Biochemist: This site on ribosome-binding factor A mixes aromatic loops with a helical stretch bearing both greasy and acidic side chains. How does a binder cover the hydrophobic parts while accommodating the charges beside them?

The target sequence is: MASHKAGRMSEDIRRIISGKMADLKDPRINGGEFLTVVRCDVARDGSFCKVYISSFRGLEEAKKAVKGFESATGYLKREISNVLGLKKCPELKFVADDSIEHSAAITKKLRELVKDERSEDEEGAEESAED

Our starting design, an 82-residue minibinder, is: SLAAIRRILREEYRRAGLDPERDAMLIRVSARIIRELLPRMPPRTVAEGLVRRLAEADSPEGKQRVLEHFVHFAMAQARRNQ

Co-folded model of the target and the binder:
């Protein structure tokens, strides 16, 4: 169970890495074009931060991206320390992840998009057999 | 435009051996996602990536999960570009 302080740091690190990956030209990252930093988990003692990387292109691409992030660790730690004013940045551990966090926001957005298309098409009572 | 993105998605469907008429609503929803949330990405690049994932799905439930992942990815991309 993460404390408030650890939970806040985890989200701050996630945002920093998400923003800075646009600067990473490593071909395995390519500015993060299909990548998402899903979450970060800072250890209770602050010694490590697990960074979960997902790729819309699939798990193998996420694994390649992890290798690219590992080569960029020094840059990312400096950026994190600068932005958060840390004396000691947690060690970064990158993990390939092919899951996503499902949320009410995603479900709601998808339902809205489907409703908009049905209204625009005036397809009436035909229940969608579409997937 | 939305129509152009739908055409690209249908082309990618056929190239992948899929029937675009079977998934017409999914294609229309996907085109809206691309237009509204991914305006800076080339539509053909995005469409190819999405269709590849859809071709790997072997059930309607699998396609639904791909679409949910696509929405998640697109929303995250939109936040990054602000």
């Amino acid at each position: 169970m993460a404390s408030h302080k650890a939970g806040r740091m985890s989200e701050d690190i996630r945002r920093i890495i998400s923003g800075k990956m646009a600067d990473l030209k490593d071909p395995r990252i390519n500015g993060g074009e299909f990548l998402t930093v899903v979450r970060c988990d800072v250890a209770r003692d602050g010694s490590f931060c697990k960074v979960y990387i997902s790729s819309f292109r699939g798990l193998e691409e996420a694994k390649k991206a992890v290798k690219g992030f590992e080569s960029a660790t020094g840059y990312l730690k400096r950026e994190i320390s600068n932005v958060l004013g840390l004396k000691k940045c947690p060690e970064l551990k990158f993990v390939a992840d092919d899951s996503i966090e499902h949320s009410a926001a995603i479900t709601k957005k998808l339902r809205e998009l489907v409703k908009d298309e049905r209204s625009e098409d005036e397809e009436g009572a035909e229940e969608s057999a579409e997937d | 435009s939305l129509a152009a993105i739908r055409r690209i998605l249908r082309e990618e469907y056929r190239r992948a051996g899929l029937d675009p008429e079977r998934d017409a609503m999914l294609i229309r929803v996907s085109a809206r996602i691309i237009r509204e949330l991914l305006p800076r990405m080339p539509p053909r690049t995005v469409a190819e990536g999405l269709v590849r994932r859809l071709a790997e799905a072997d059930s309607p439930e699998g396609k639904q999960r791909v679409l949910e992942h696509f929405v998640h990815f697109a929303m995250a991309q939109a936040r990054r570009n602000q």

Structural biologist: The binder's second helix lies against target Leu113, Val114 and Glu117. Its third and fourth helices meet the target loops carrying Phe34 and Phe56, and the fourth also reaches Ile100 and Ile106. All the structures here are computed, so every effect on binding is a prediction rather than a measurement. Each mutant is made from and compared with the template, meaning the best design so far.

Biochemist: What does E68L/F70E do?

Structural biologist: In the binder's fourth helix, Glu68 rests against target Ile106 and Phe70 against target Phe56. The pair is predicted to diminish binding. No reliable pose emerges, so the new contacts are unknown. A carboxylate is probably a poor partner for an aromatic ring, though either edit could contribute.

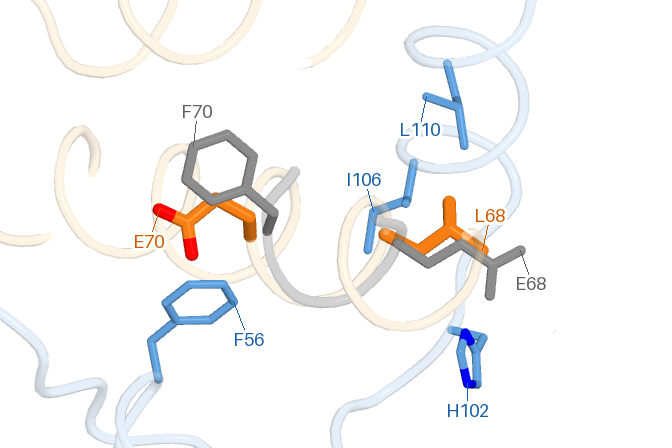
E68L/F70E is laid onto the template's pose near target Phe56 and Ile106, with old side chains gray, new ones orange and target residues blue. Dashes in these pictures mark polar contacts in a single prediction; the text counts only contacts that most of the models share.

Biochemist: And V29S/Q77Y?

Structural biologist: Binder Val29, in the second helix, nestles against target Leu113 and Val114, while Gln77, in the fourth, hydrogen-bonds to the target backbone at Gly32 and Glu33. Predicted affinity is far lower, and the binder's placement is uncertain. Serine may give up hydrophobic contact, and tyrosine may not fit where the amide does.

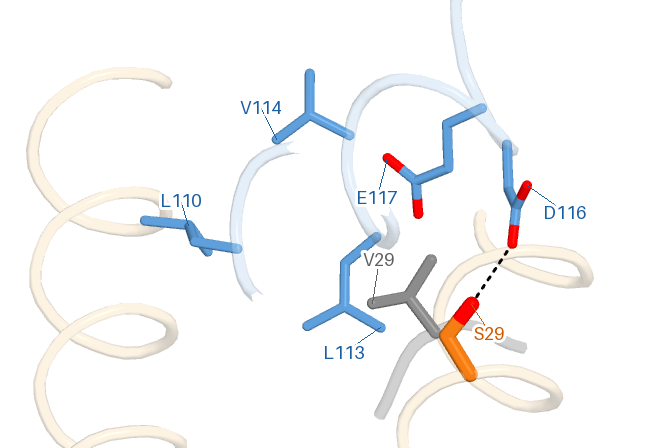
V29S is shown beside target Leu113 and Val114.

Biochemist: How about R28S/Q64L?

Structural biologist: Arg28, on the binder's second helix, forms salt bridges with target Glu117 and Asp121; Gln64, on the fourth, only grazes target Leu110. This mutant is predicted to diminish binding. Losing the salt bridges is a possible cause, but there is no dependable pose to check.

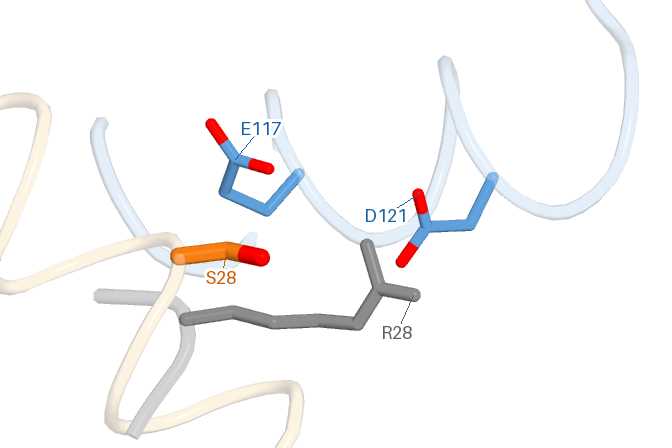
R28S appears with target Glu117 and Asp121.

Biochemist: What happens with M41G/R80K?

Structural biologist: Met41, in a binder loop, lies against target Glu33 and Phe34. Arg80, in the fourth helix, touches target Met21 and hydrogen-bonds to the backbone of Ser18, Gly31 and Gly32. Predicted affinity is lower, with the geometry unresolved. Glycine offers no side chain for packing, and lysine probably cannot reproduce arginine's spread of hydrogen bonds.

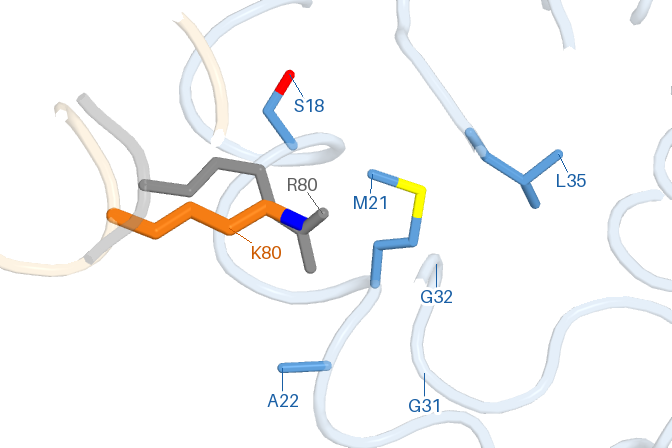
R80K is drawn among target Ser18, Met21, Gly31 and Gly32.

Biochemist: What about M25K/F73Q?

Structural biologist: Binder Met25, in the second helix, touches target Glu117, and Phe73, in the fourth, meets target Glu33, Phe34 and Phe56. Together the edits are predicted to diminish binding. The modelled complex is too uncertain to read, but glutamine would plausibly fill the space among those rings less well.

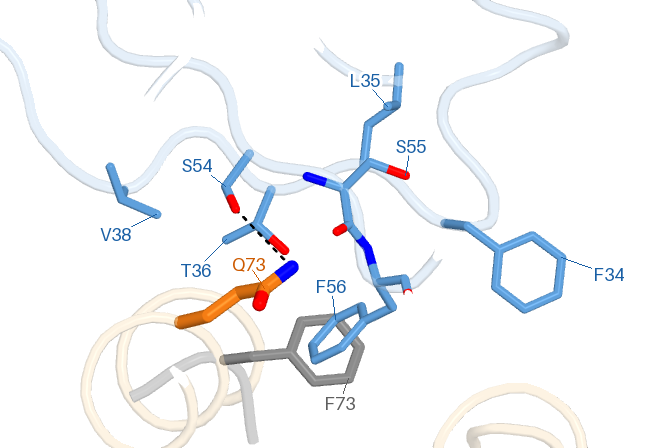
F73Q is shown with target Phe34 and Phe56.

Biochemist: And L26R/I33A, both in the second helix?

Structural biologist: Binder Leu26 has no consistent target partner, while Ile33 leans on target Leu113. Here predicted affinity is far lower, and no trustworthy arrangement appears. Alanine may leave a gap, and arginine might disturb the binder's own packing.

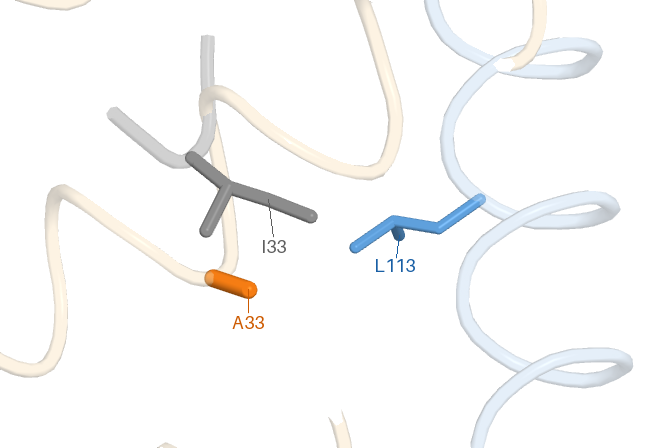
I33A appears beside target Leu113.

Biochemist: How does F70M/R80I fare?

Structural biologist: These replace the binder ring against target Phe56 and the arginine that bonds to the target backbone. The combination is predicted to diminish binding. New contacts cannot be assigned, but isoleucine's side chain donates no hydrogen bonds, and methionine lacks a flat aromatic face; either could matter.

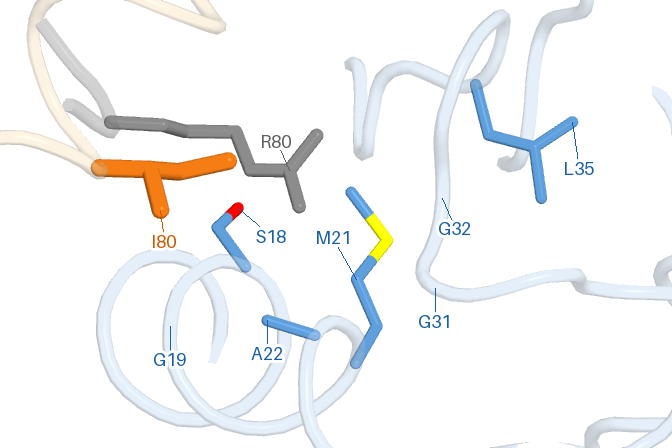
R80I is laid onto the template's pose near target Ser18, Met21, Gly31 and Gly32.

Biochemist: What of D23P/K63Q?

Structural biologist: Neither Asp23, in the binder's second helix, nor Lys63, in its fourth, keeps a steady hold on the target. Predicted affinity is lower, without a clear pose. The contacts do not explain this, although proline might alter the helix.

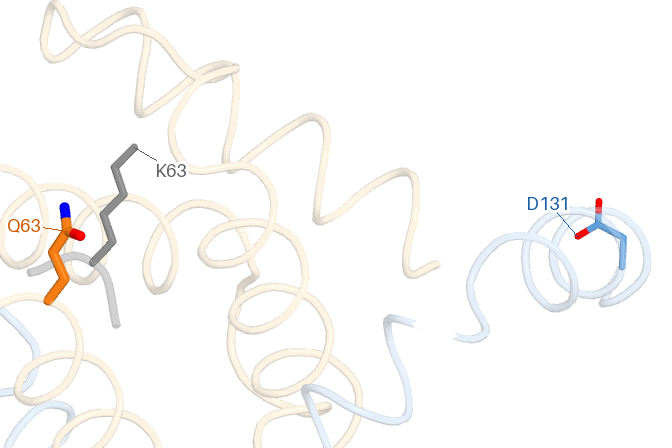
K63Q is drawn with target Asp131.

Biochemist: And M41K/F70Y?

Structural biologist: Binder Met41 again starts against target Glu33 and Phe34, and Phe70 against target Phe56. The edits are predicted to diminish binding greatly, leaving the placement undefined. Tyrosine keeps the ring, so the cost may come from burying its hydroxyl, from lysine's charge, or from both.

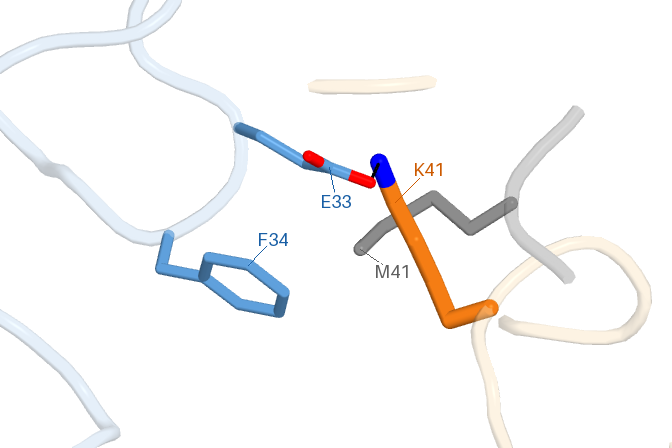
M41K is shown near target Glu33 and Phe34.

Biochemist: What does R22K/G49V do?

Structural biologist: Arg22, in the binder's second helix, has no lasting target contact, and Gly49, in the third, just brushes target Phe56. Predicted affinity is far higher, and this mutant becomes the template. Lys22 still has no regular partner, whereas Val49 fits against target Phe34, Phe56 and Arg57. Valine probably fills a hydrophobic space that glycine leaves empty, though the two edits are not separated.

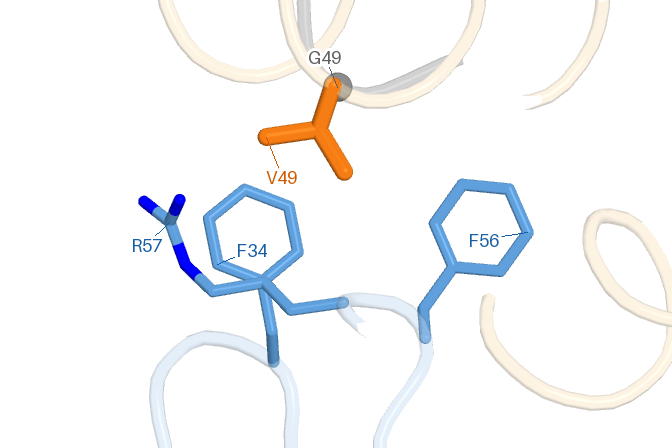
G49V appears with target Phe34, Phe56 and Arg57.

Biochemist: On that template, what about R32Y/V46E?

Structural biologist: Binder Arg32, in the second helix, lies along target Leu113 and Asp116 and forms salt bridges with Glu117 and Glu120. Val46, in the third, skims target Phe34. Predicted affinity is much lower, and the pose is unreliable. Removing a positive charge from the acidic patch and adding a negative one near a ring could both hurt.

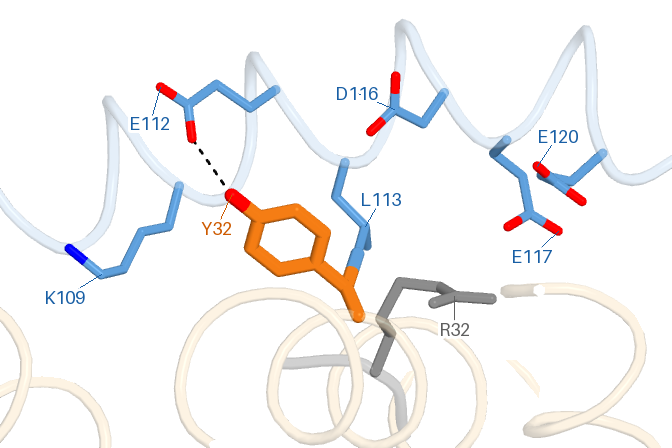
R32Y is drawn with target Leu113, Asp116, Glu117 and Glu120.

Biochemist: And R28D/T45E?

Structural biologist: Binder Arg28 pairs with target Glu117 and Asp121, while Thr45, in the third helix, touches target Phe34. This mutant is predicted to boost binding, so both edits carry forward. Glu45 keeps the Phe34 contact and gains a salt bridge to target Arg57, despite sitting near target Glu33. Asp28 loses the bridges and faces the like charge of Glu117, and binder Arg32 leaves target Leu113. The new bridge may outweigh those costs, so aspartate need not be helpful itself.

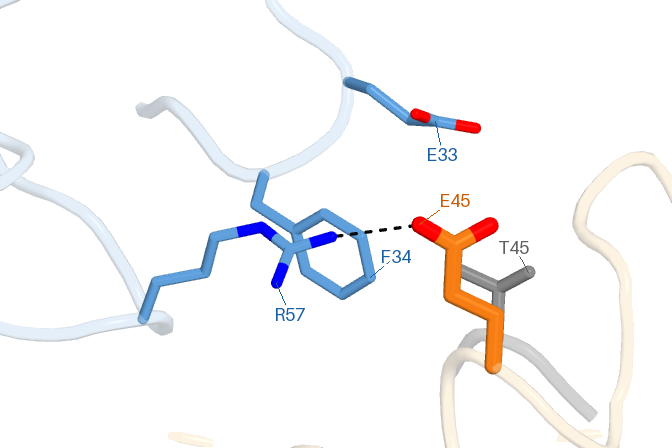
T45E is shown among target Glu33, Phe34 and Arg57.

Biochemist: How does M25Y/F70I compare?

Structural biologist: In the template, Met25 touches target Glu117 and Phe70 touches target Phe56. Predicted affinity is far lower. Tyr25 reaches target Val114 as well as Glu117, and Ile70 still meets Phe56, but their surroundings rearrange. Binder Met41, Val49 and Leu50 lose target Glu33, Phe34 and Phe56, respectively. Gains elsewhere, including binder Leu38 against Phe56, apparently do not compensate. Phe70 may help organize its neighbors around the target's rings.

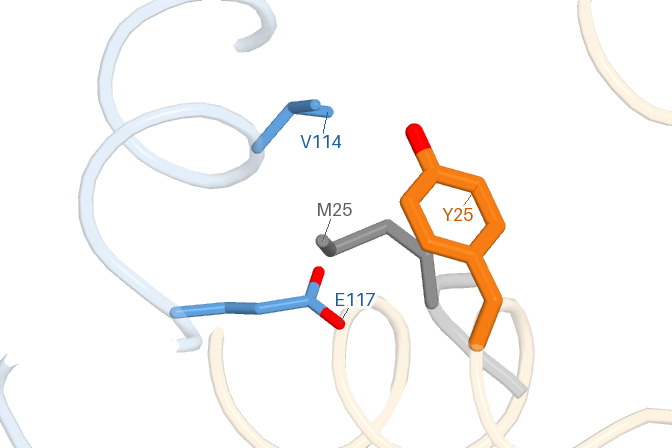
M25Y appears beside target Val114 and Glu117.

Biochemist: What happens with D28R/H72Y?

Structural biologist: Binder Asp28 sits against target Glu117, and His72, in the fourth helix, contacts target Ile100 and Ile106. The pair is predicted to boost binding and gives the new template. Arg28 recovers its salt bridges to Glu117 and Asp121, and binder Arg32 returns to target Leu113. Tyr72 keeps both isoleucines and extends to target Thr36 and Val38. Better charge pairing and the longer aromatic side chain may both contribute.

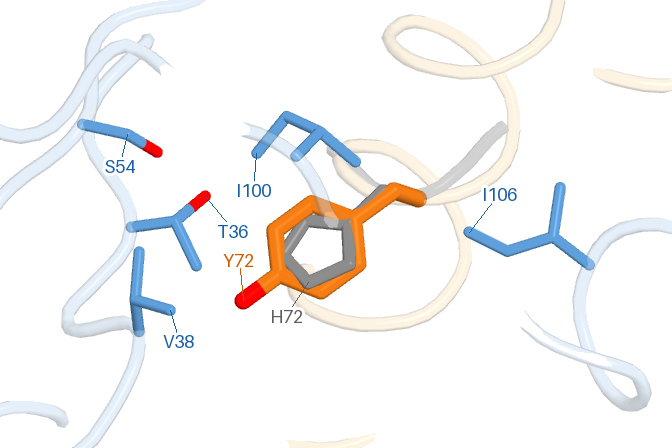
H72Y is drawn with target Thr36, Val38, Ile100 and Ile106.

Biochemist: And F70V/Y72N?

Structural biologist: Binder Phe70 rests on target Phe56, while Tyr72 spans target Thr36, Val38, Ile100 and Ile106. These edits are predicted to diminish binding sharply. Asn72 retains only Ile106. Val70 still touches Phe56, now joined by binder Leu38 and Val46, but Met41, Val49 and Leu50 lose the same contacts as in the Ile70 mutant. That repetition suggests a smaller, branched residue at 70 reshapes the surrounding packing.

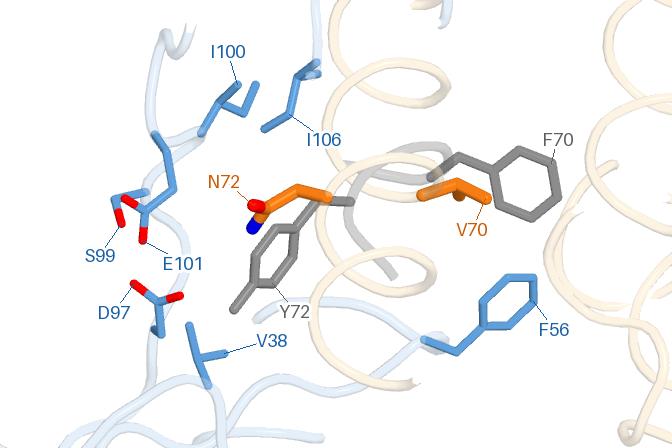
Y72N and F70V are shown with target Val38, Phe56, Ile100 and Ile106.

Biochemist: What about R28K/Y72I?

Structural biologist: Binder Arg28 bridges to target Glu117 and Asp121, and Tyr72 covers the patch just described. Predicted affinity is lower. Lys28 touches Glu117 but keeps a salt bridge only with Asp121. Ile72 holds the target isoleucines without reaching Thr36 or Val38, and binder Glu68 loses target Ile106. Reach and shape seem to matter beyond charge and hydrophobicity.

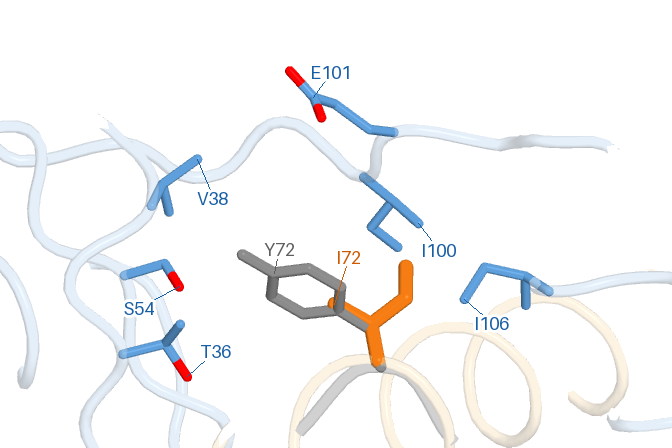
Y72I appears among target Thr36, Val38, Ile100 and Ile106.

Biochemist: And V29W/R79F?

Structural biologist: Binder Val29 sits against target Leu113 and Val114, while Arg79, in the fourth helix, lies near the like charge of target Arg14. The mutant is predicted to diminish binding. The binder shifts, Trp29 keeps only Leu113, and Phe79 finds no stable partner. Binder Val46 gains target Phe34, but Arg6 loses its bridge to target Glu117 and Arg28 its bridge to target Asp121. Tryptophan may be too bulky, displacing the nearby charge pairs.

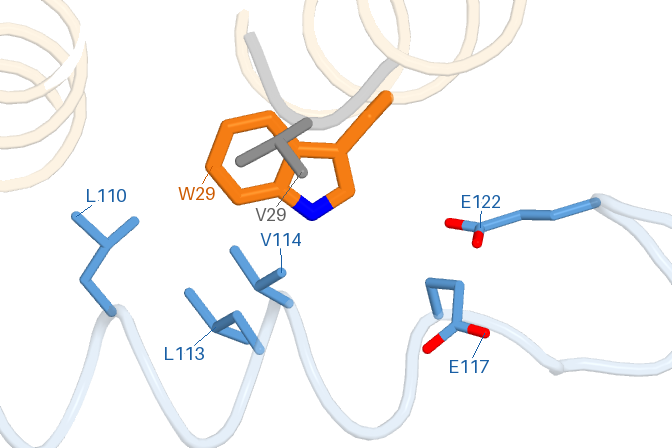
V29W is drawn near target Leu113, Val114 and Glu117.

Biochemist: Which design ranks highest overall?

Structural biologist: The template carrying R22K/T45E/G49V/H72Y, with position 28 back at arginine. Its predicted affinity is far higher than the starting design's, and its interface is modelled with confidence.

Its sequence is: SLAAIRRILREEYRRAGLDPEKDAMLIRVSARIIRELLPRMPPREVAEVLVRRLAEADSPEGKQRVLEHFVYFAMAQARRNQ

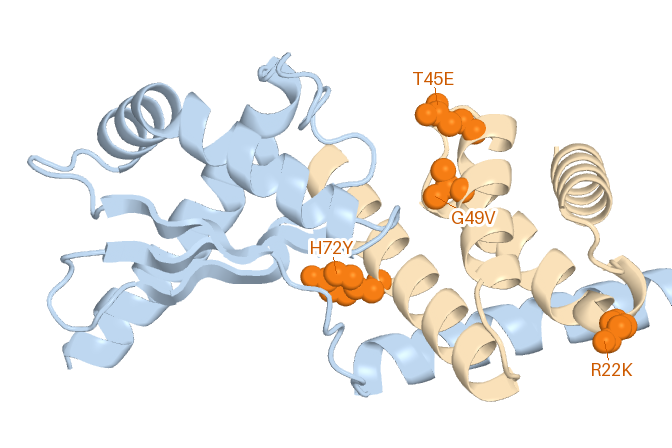
The whole final complex shows the target in pale blue and the binder in pale orange, with side chains that differ from the start as orange spheres.

Biochemist: So what does this target want from a binder?

Structural biologist: The predictions favor close hydrophobic packing around target Phe34 and Phe56, supplied by binder Met41, Val49, Leu50, Phe70 and Phe73. They also favor a long aromatic side chain at binder position 72, reaching from target Ile100 and Ile106 to Thr36 and Val38. Against target Leu113, modest aliphatic residues suit binder positions 29 and 33, with arginines at 6, 28 and 32 meeting the neighboring acids. Binder Glu45 offers a partner for target Arg57, and binder Arg80 supplies hydrogen bonds to the target backbone.

Because the edits come in pairs, each single-position preference is an inference. Still, the predictions argue against replacing binder Phe70, shrinking the rings at 72 or 73, making 29 polar or very bulky, and giving up the arginines at 32 or 80.